Editing a minibinder against Shewanella glutamyl-tRNA reductase

The target is glutamyl-tRNA reductase from Shewanella, and the sequence shown may be a single domain of it. The site is a mostly helical surface, approached by a 70-residue minibinder with three helices.

Target sequence: MLHNPSNKVPVKLSNAGGFTLKSFTRDEQAESDVWLLHEAIDLCQEGQQFYVQATLGTDDYNIKRIFIHMADIRKCMLDRLTPLFSVVRSSQARPIDSQTYHQQSSRRHYAKAEQVIQQQPLPQVIAVLVETEQQVLVHLKQAARKTKNQRVASQLAEGIAWLQMSCDTMKNLSVVHT

Starting binder: MESEEERERRLRRLARKLMRRALAKRPGMSKSKRRSAFRKARRRARDRGGGLTPAELRLQLAAQLFVLLN

Predicted starting complex, target first:
């Protein structure tokens, strides 16, 4: 609980939008900044691991360059987001342990891409990746809009922007096929 | 090995591309909504505190605007 319940300041009742609405709540306990940060980092870790492997398995120079860039963006995001746990955690009462979130998020988002990259021609692989990245971007944008920590919001916004630009580039390549 | 000046130029180019991307979808969007989004984006970009170069600040502004509008 992030709330300091000691009622050290009398509730004046004067403007009572019901108890200040979310007094202990730093924004809907279910979506604490710790959770938002964990999810974003997990998405970045999964994507980085995928694109590093995809780079090694790709012979097309233009595609390889894009996969390298996709991995690099995620590495940069991870380097910038991971230290923010100490900032976010100090403002949270007691986060859910990491074990629960690990079960939920591991490798789920890129499973289809991993399957098709081994068995399908590049246009199909690119189409699946564009779809995957659009879903990842939705999650990251939601986290950026919900977080109350401005450093987290800033790092997510910059990463989202780079990811969107790279996704647009990848979409353009999906029309280059035989 | 990229010099600081080369990095600044690269980031400025990226910020311009991103700004165009953020605004391109809705050229007829309400001027009021656009102005409000710019004020919010500018505020958020400056709340990062010190340590950002001019190109980094421009990129941050463009990124915040992109998230708010897209």
């Amino acid at each position: 609980m992030l709330h300091n319940p000691s009622n050290k300041v009398p509730v004046k009742l004067s403007n009572a939008g019901g108890f200040t609405l979310k007094s202990f709540t730093r924004d809907e306990q279910a979506e604490s900044d710790v959770w938002l940060l964990h999810e974003a980092i997990d998405l970045c870790q999964e994507g980085q691991q995928f694109y590093v492997q995809a780079t090694l398995g790709t012979d097309d120079y233009n595609i390889k360059r894009i996969f390298i860039h996709m991995a690099d963006i995620r590495k940069c995001m991870l380097d910038r987001l991971t230290p923010l746990f100490s900032v976010v955690r100090s403002s949270q009462a007691r986060p859910i342990d990491s074990q629960t979130y690990h079960q939920q998020s591991s490798r789920r988002h890129y499973a289809k891409a991993e399957q098709v990259i081994q068995q399908q021609p590049l246009p199909q692989v690119i189409a699946v990746l564009v779809e995957t990245e659009q879903q990842v971007l939705v999650h990251l944008k939601q986290a950026a809009r919900k977080t109350k920590n401005q450093r987290v919001a800033s790092q997510l916004a910059e990463g989202i922007a780079w990811l969107q630009m790279s996704c647009d580039t990848m979409k353009n390549l999906s029309v280059v096929h035989t | 090995m990229e010099s600081e000046e080369e990095r600044e130029r690269r980031l400025r180019r990226l910020a311009r591309k991103l700004m165009r991307r953020a605004l391109a979808k809705r050229p007829g969007m309400s001027k009021s909504k656009r102005r409000s989004a710019f004020r919010k984006a500018r505020r958020r970009a400056r709340d990062r505190g010190g340590g950002l170069t001019p190109a980094e600040l421009r990129l941050q502004l463009a990124a915040q605007l992109f998230v708010l509008l897209n």

The site runs mainly from target Lys141 to Asp168, with small alanines, bulky Trp162 and Met165, and polar residues such as Ser154 in between. Residues cited with numbers up to 70 are the binder's, and all higher ones are the target's. All structures and binding outcomes here are computed rather than measured, and may be mistaken.

What happens to the starting design with leucine in place of Met19, valine in place of Arg48, leucine in place of Gln60 and valine in place of Asn70?

Result: The variant is a far poorer predicted binder. Arg48 and Gln60 originally rest against target Ser154, and Asn70 has a backbone hydrogen bond with target Lys141. The variant cannot be placed reliably, so no new contacts explain the drop. The start remains the running best.

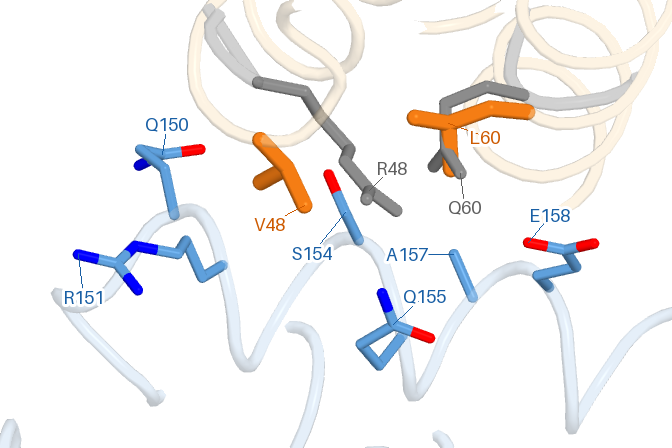
Valine in place of Arg48 and leucine in place of Gln60 are overlaid on the earlier pose near target Ser154 and Glu158, with old side chains gray, new ones orange and target residues blue. In every panel, a dashed line is a polar contact in that particular model; the text goes by what most predictions agree on, which may be fewer bonds.

What about histidine in place of Lys17, tyrosine in place of Phe66 and alanine in place of Val67?

Result: This set is predicted to be very harmful and is dropped. In the start, Lys17 meets target Met165, Phe66 meets Ile160 and Gln164, and Val67 covers Ala157 and Ile160. No dependable pose emerges, though alanine may be too small to cover that nonpolar patch.

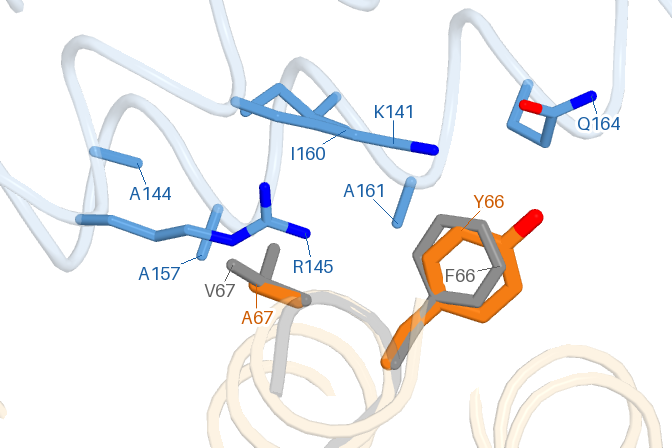
Tyrosine in place of Phe66 and alanine in place of Val67 are overlaid on the earlier pose near target Ala157, Ile160 and Gln164.

How does glutamine in place of both Arg44 and Val67 fare?

Result: A much weaker binder is expected, with no clear pose, and neither edit stays. Arg44 only grazes target Gln150 and Ser154 in the start. Glutamine at 67 would bring a polar amide to the nonpolar patch, a plausible but unisolated cause.

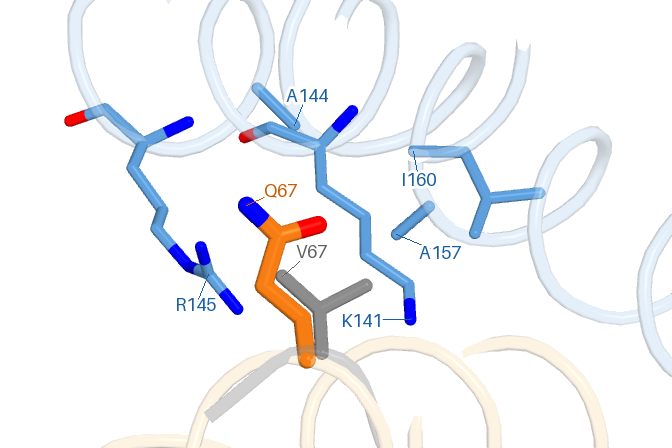
Glutamine in place of Val67 is overlaid on the earlier pose near target Arg145, Ala157 and Ile160.

What follows from lysine in place of Arg44, aspartate in place of Leu59, histidine in place of Gln64 and serine in place of Val67?

Result: The combination is predicted to be very harmful, so the start stands. Leu59 originally lies against target Trp162, and Gln64 hydrogen bonds to Ser154. The variant's position is uncertain, but making both 59 and 67 polar probably sacrifices hydrophobic contact.

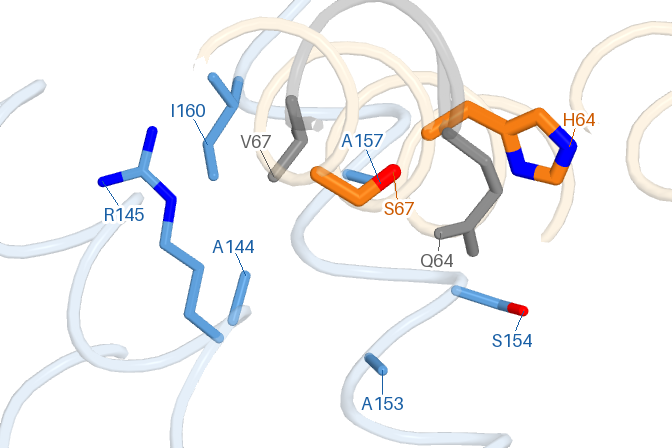
Serine in place of Val67 and histidine in place of Gln64 are overlaid on the earlier pose near target Ser154, Ala157 and Ile160.

What comes of leucine in place of Lys40, lysine in place of Glu56, asparagine in place of Gln64 and valine in place of Asn70?

Result: This is a far better predicted binder and becomes the running best. Position 56 in the third helix, previously without a steady contact, now forms a salt bridge with target Glu158, although target Arg80 is close. Leu40 grazes Gln150, Asn64 and Val70 trade hydrogen bonds for light contact, and Leu14 takes over from Lys17 against Met165. Reversing the charge near Glu158 is a likely benefit, but no edit is tested alone.

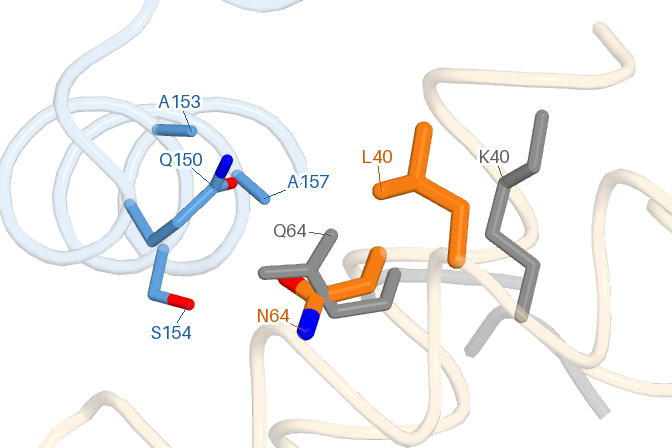
Asparagine in place of Gln64 and leucine in place of Lys40 appear with target Gln150, Ala153, Ser154 and Ala157.

What do phenylalanine in place of Leu11, valine in place of Arg48 and tyrosine in place of Phe66 do?

Result: Together they are predicted to be helpful, and all join the running best. Phe11 keeps leucine's contact with target Trp162, which Arg10 now also reaches. Tyr66, with its added hydroxyl, gains a hydrogen bond to Gln164. Val48 gives up arginine's salt bridge with Glu158 and only skims the surface, but removes a positive charge near Arg80. Val48 and Tyr66 each appeared in a poorer variant, so the accompanying residues seem to matter.

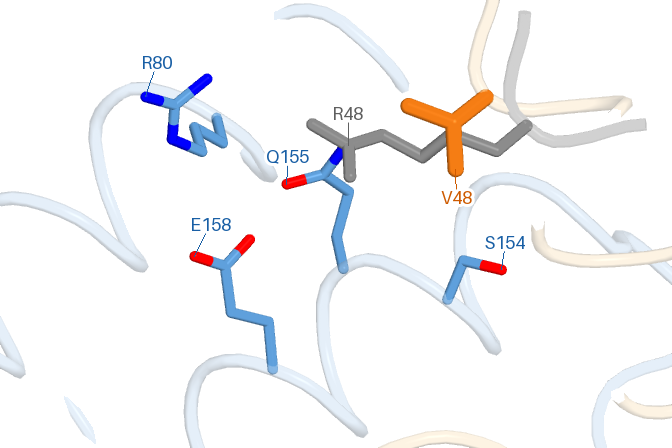
Valine in place of Arg48 appears with target Arg80, Ser154, Gln155 and Glu158.

How about phenylalanine in place of Asp47, arginine in place of Lys56 and isoleucine in place of Val70?

Result: The variant is expected to be a much weaker binder and is set aside. Phe47 presses more closely on target Gln150 and Arg151, Arg56 keeps the Glu158 salt bridge, and Ile70 gains a backbone hydrogen bond with Arg145. Asn64 loses the hydrogen bond to Ser154 that it makes in the running best, while Gln60 gains one. These contacts do not readily explain so large a drop.

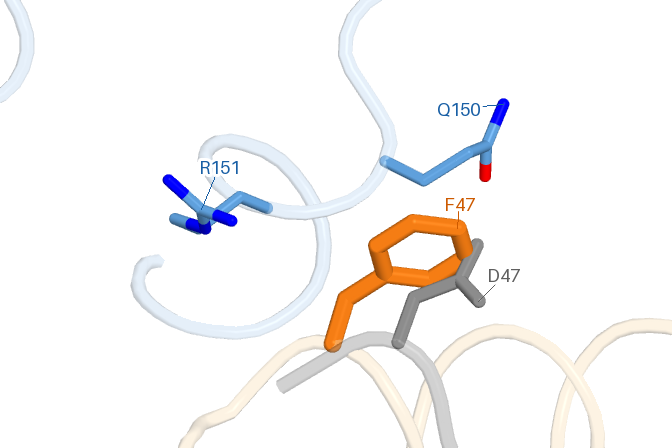
Phenylalanine in place of Asp47 appears with target Gln150 and Arg151.

What is the effect of asparagine in place of Leu40, serine in place of Ala45 and valine in place of Asn64?

Result: The edits are predicted to be very harmful and are not kept. Positions 40 and 45 lose their light contacts with target Gln150 and Ser154. Val64 just brushes Ala157, and its side chain cannot hydrogen bond to Ser154. Arg44 also loses its backbone bond with that serine. A disturbed polar network may be responsible, despite new contacts from Asp47 and Gln60.

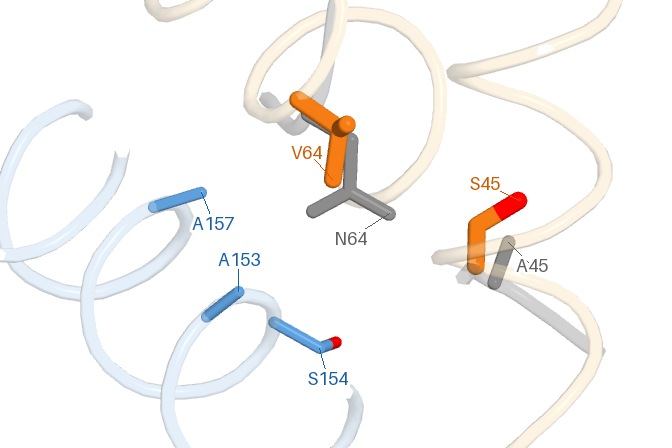
Valine in place of Asn64 and serine in place of Ala45 appear with target Ala153, Ser154 and Ala157.

What happens with glycine in place of Met1 and valine in place of Leu69?

Result: The pair is predicted to be harmless but no real gain, so the running best is unchanged. These positions, at or near the binder's ends, have no lasting target contact before or after, which probably explains the indifference.

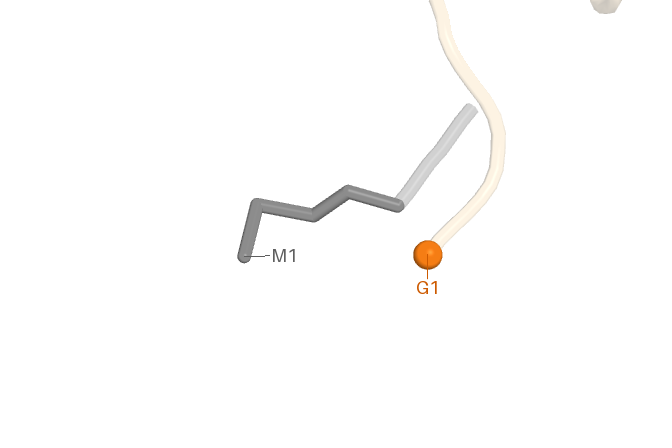
Glycine in place of Met1 appears with no target residue near enough to draw.

How do glutamine in place of Leu14 and aspartate in place of Leu18 fare?

Result: They give a far poorer predicted binder and are discarded. In the first helix, Gln14 still meets target Met165 but loses Trp162. Asp18 gives up leucine's contact with Ala161 and sits near the likewise negative Asp168, whose salt bridge with Arg21 disappears. Lost hydrophobic contact and charge repulsion could both contribute.

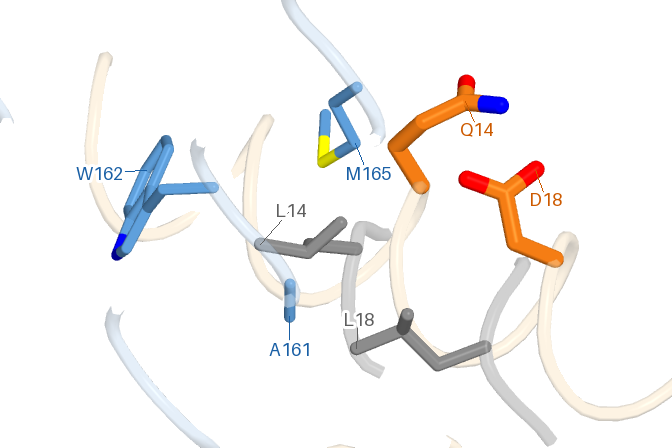
Glutamine in place of Leu14 and aspartate in place of Leu18 appear with target Ala161, Trp162 and Met165.

What about lysine in place of Leu14 and valine in place of Arg44?

Result: A much weaker binder is expected, and the running best stays. The pose changes: Lys14 has no steady contact, and position 44 moves from target Gln150, Ala153 and Ser154 to Ile160, Ala161 and Gln164. Charging a hydrophobic contact while removing a hydrogen-bonding side chain may undo the original arrangement.

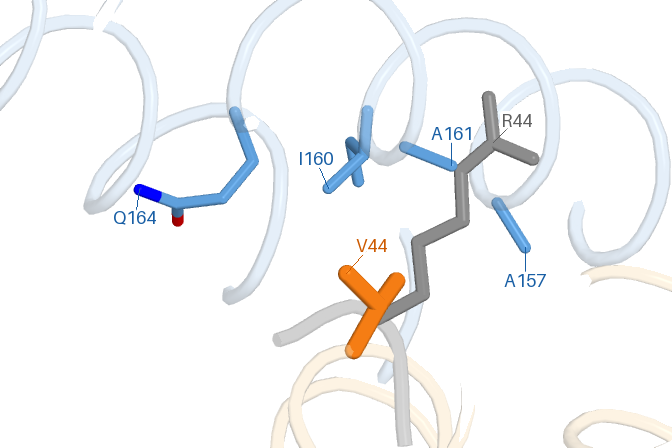
Valine in place of Arg44 appears near target Ile160, Ala161 and Gln164, with the old binder overlaid on the new pose.

What comes of valine in place of Phe11, lysine in place of Arg21, methionine in place of Leu59 and leucine in place of Gln60?

Result: This set is predicted to be very harmful and is left behind. In the running best, Phe11 and Leu59 lean on target Trp162, Arg21 pairs with Asp168, and Gln60 hydrogen bonds to the Ser154 backbone. Leucine's side chain cannot make that bond, but without a reliable pose the cause stays open.

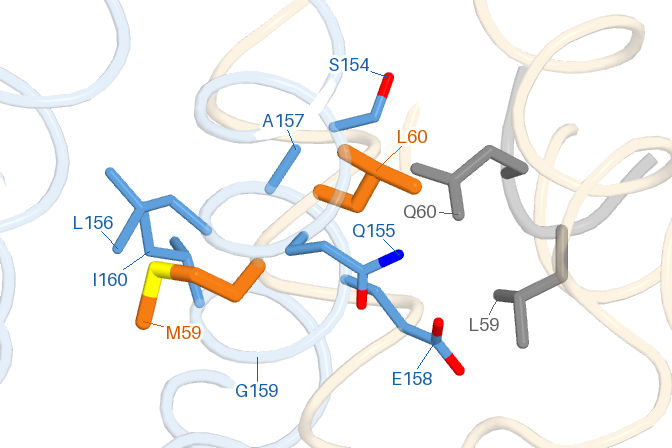
Leucine in place of Gln60 and methionine in place of Leu59 are overlaid on the earlier pose near target Ser154, Ala157 and Glu158.

What do leucine in place of Arg44 and phenylalanine in place of Val48 do?

Result: The variant is a far poorer predicted binder and is not adopted. It finds no settled position. Leucine cannot reproduce arginine's hydrogen bond to target Gln150, and phenylalanine might crowd the surface around Ser154 that valine only skims.

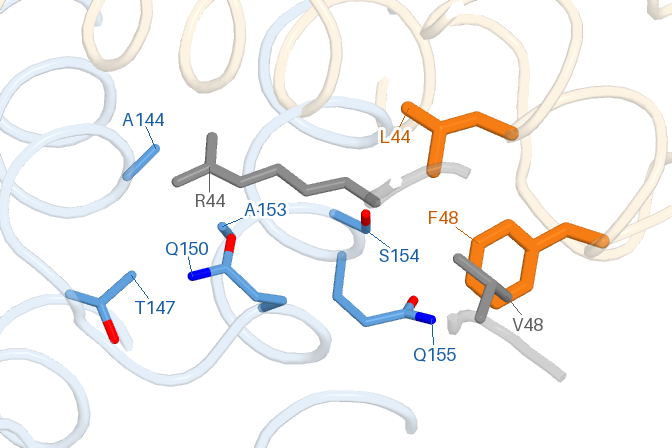
Leucine in place of Arg44 and phenylalanine in place of Val48 are overlaid on the earlier pose near target Gln150, Ala153 and Ser154.

What follows from asparagine in place of Arg21, alanine in place of Leu40 and glutamine in place of Arg44?

Result: Binding is expected to be much weaker, and the edits are dropped. The pose is unresolved. Neutral asparagine cannot keep the salt bridge with target Asp168, while Ala40 and Gln44 may fall short of Gln150, which their longer predecessors reach.

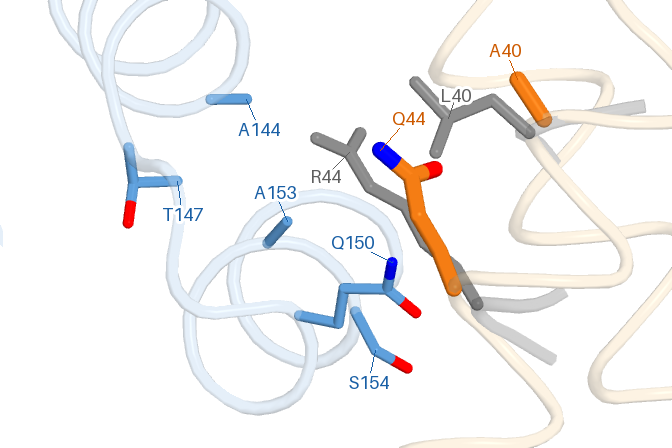
Glutamine in place of Arg44 and alanine in place of Leu40 appear with target Gln150, Ala153 and Ser154.

How about phenylalanine in place of Arg21 and serine in place of Arg44?

Result: The pair is predicted to be very harmful, so both arginines stay. No trustworthy pose is found. Phenylalanine offers target Asp168 no charge, and serine is probably too short to span Gln150 and Ser154.

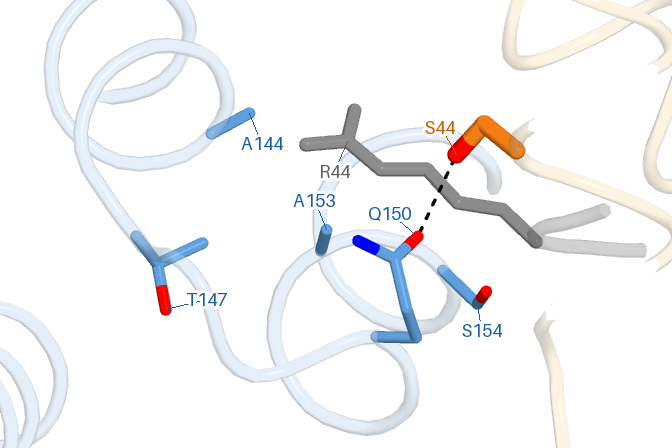
Serine in place of Arg44 appears with target Ala144, Gln150 and Ser154.

What is the effect of phenylalanine in place of Arg10 and glutamine in place of Leu14?

Result: This is a far poorer predicted binder, and the running best holds. Phe10 lies against target Trp162 as arginine did, but Gln14 again loses that ring and keeps only Met165. New contacts from Arg21 to Gln164 and Tyr66 to Lys141 do not compensate. The recurring loss suggests that position 14 needs a hydrophobic side chain.

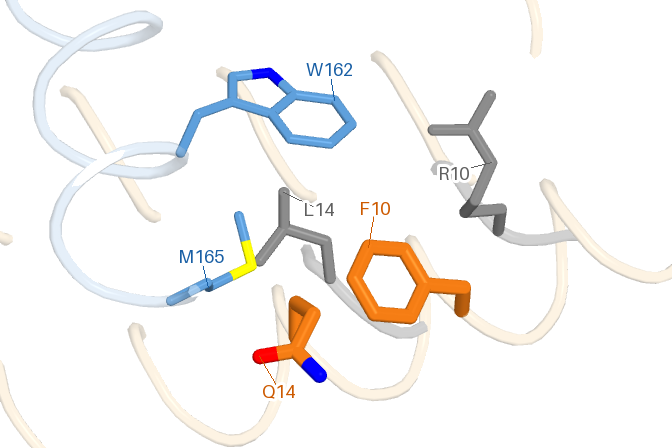
Glutamine in place of Leu14 and phenylalanine in place of Arg10 appear with target Trp162 and Met165.

What happens with alanine in place of both Asp47 and Gly49?

Result: The variant is expected to be a stronger binder and becomes the running best. Where aspartate only grazed the target, Ala47 settles against Gln150 and makes a backbone hydrogen bond with Arg151. Neighboring Val48 now rests on Arg151 and Ser154. Loop position 49 still has no steady contact. A small residue at 47 may let the second helix approach, or Ala49 may stiffen the loop; their effects are not separated.

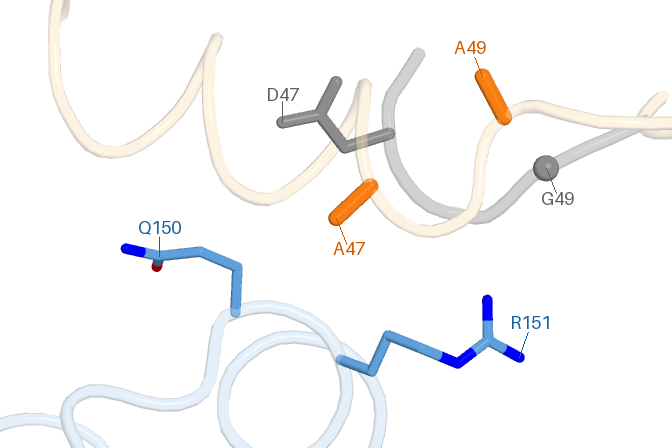
Alanine in place of Asp47 and Gly49 appears with target Gln150 and Arg151.

This last variant is the overall best, a far better predicted binder than the start, with a confidently modelled interface. It carries forward Phe11, Leu40, Ala47, Val48, Ala49, Lys56, Asn64, Tyr66 and Val70.

Final binder: MESEEERERRFRRLARKLMRRALAKRPGMSKSKRRSAFRLARRRARAVAGGLTPAKLRLQLAANLYVLLV

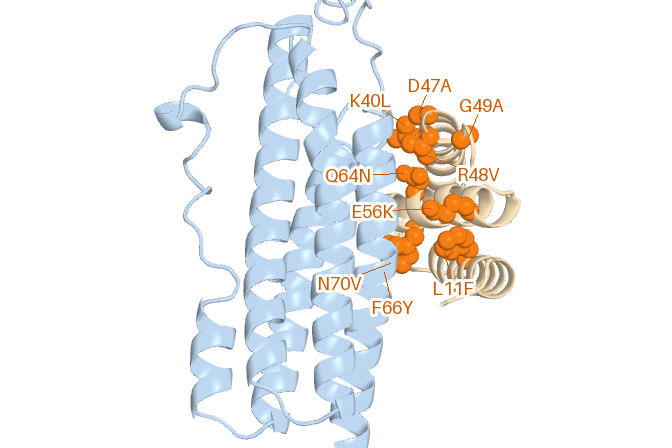
The whole final complex shows the target in pale blue and the binder in pale orange, with side chains that differ from the start as orange spheres.

What does this target want from a binder? Every variant combines edits, so single-position preferences are inferences. The predictions favor hydrophobic side chains around target Trp162 and Met165, supplied by Phe11, Leu14 and Leu59, with Arg10 alongside. They also favor nonpolar Leu18, Ala63 and Val67 over the strip formed by target Ala157, Ile160 and Ala161.

Around that core, they favor matched polar partners: Arg21 for target Asp168, Lys56 and Gln60 for Glu158, Asn64 for Ser154, Tyr66 for Gln164, and the long Arg44 for Gln150, Ser154 and the Ala144 backbone. Compact Ala47 and Val48 suit the surface near target Arg151.

The predictions disfavor variants with polar or charged residues at binder positions 14, 18, 59 or 67, alanine at 67, nonpolar residues at 60 or 64, aromatic rings at 47 or 48, or replacements for Arg21 or Arg44.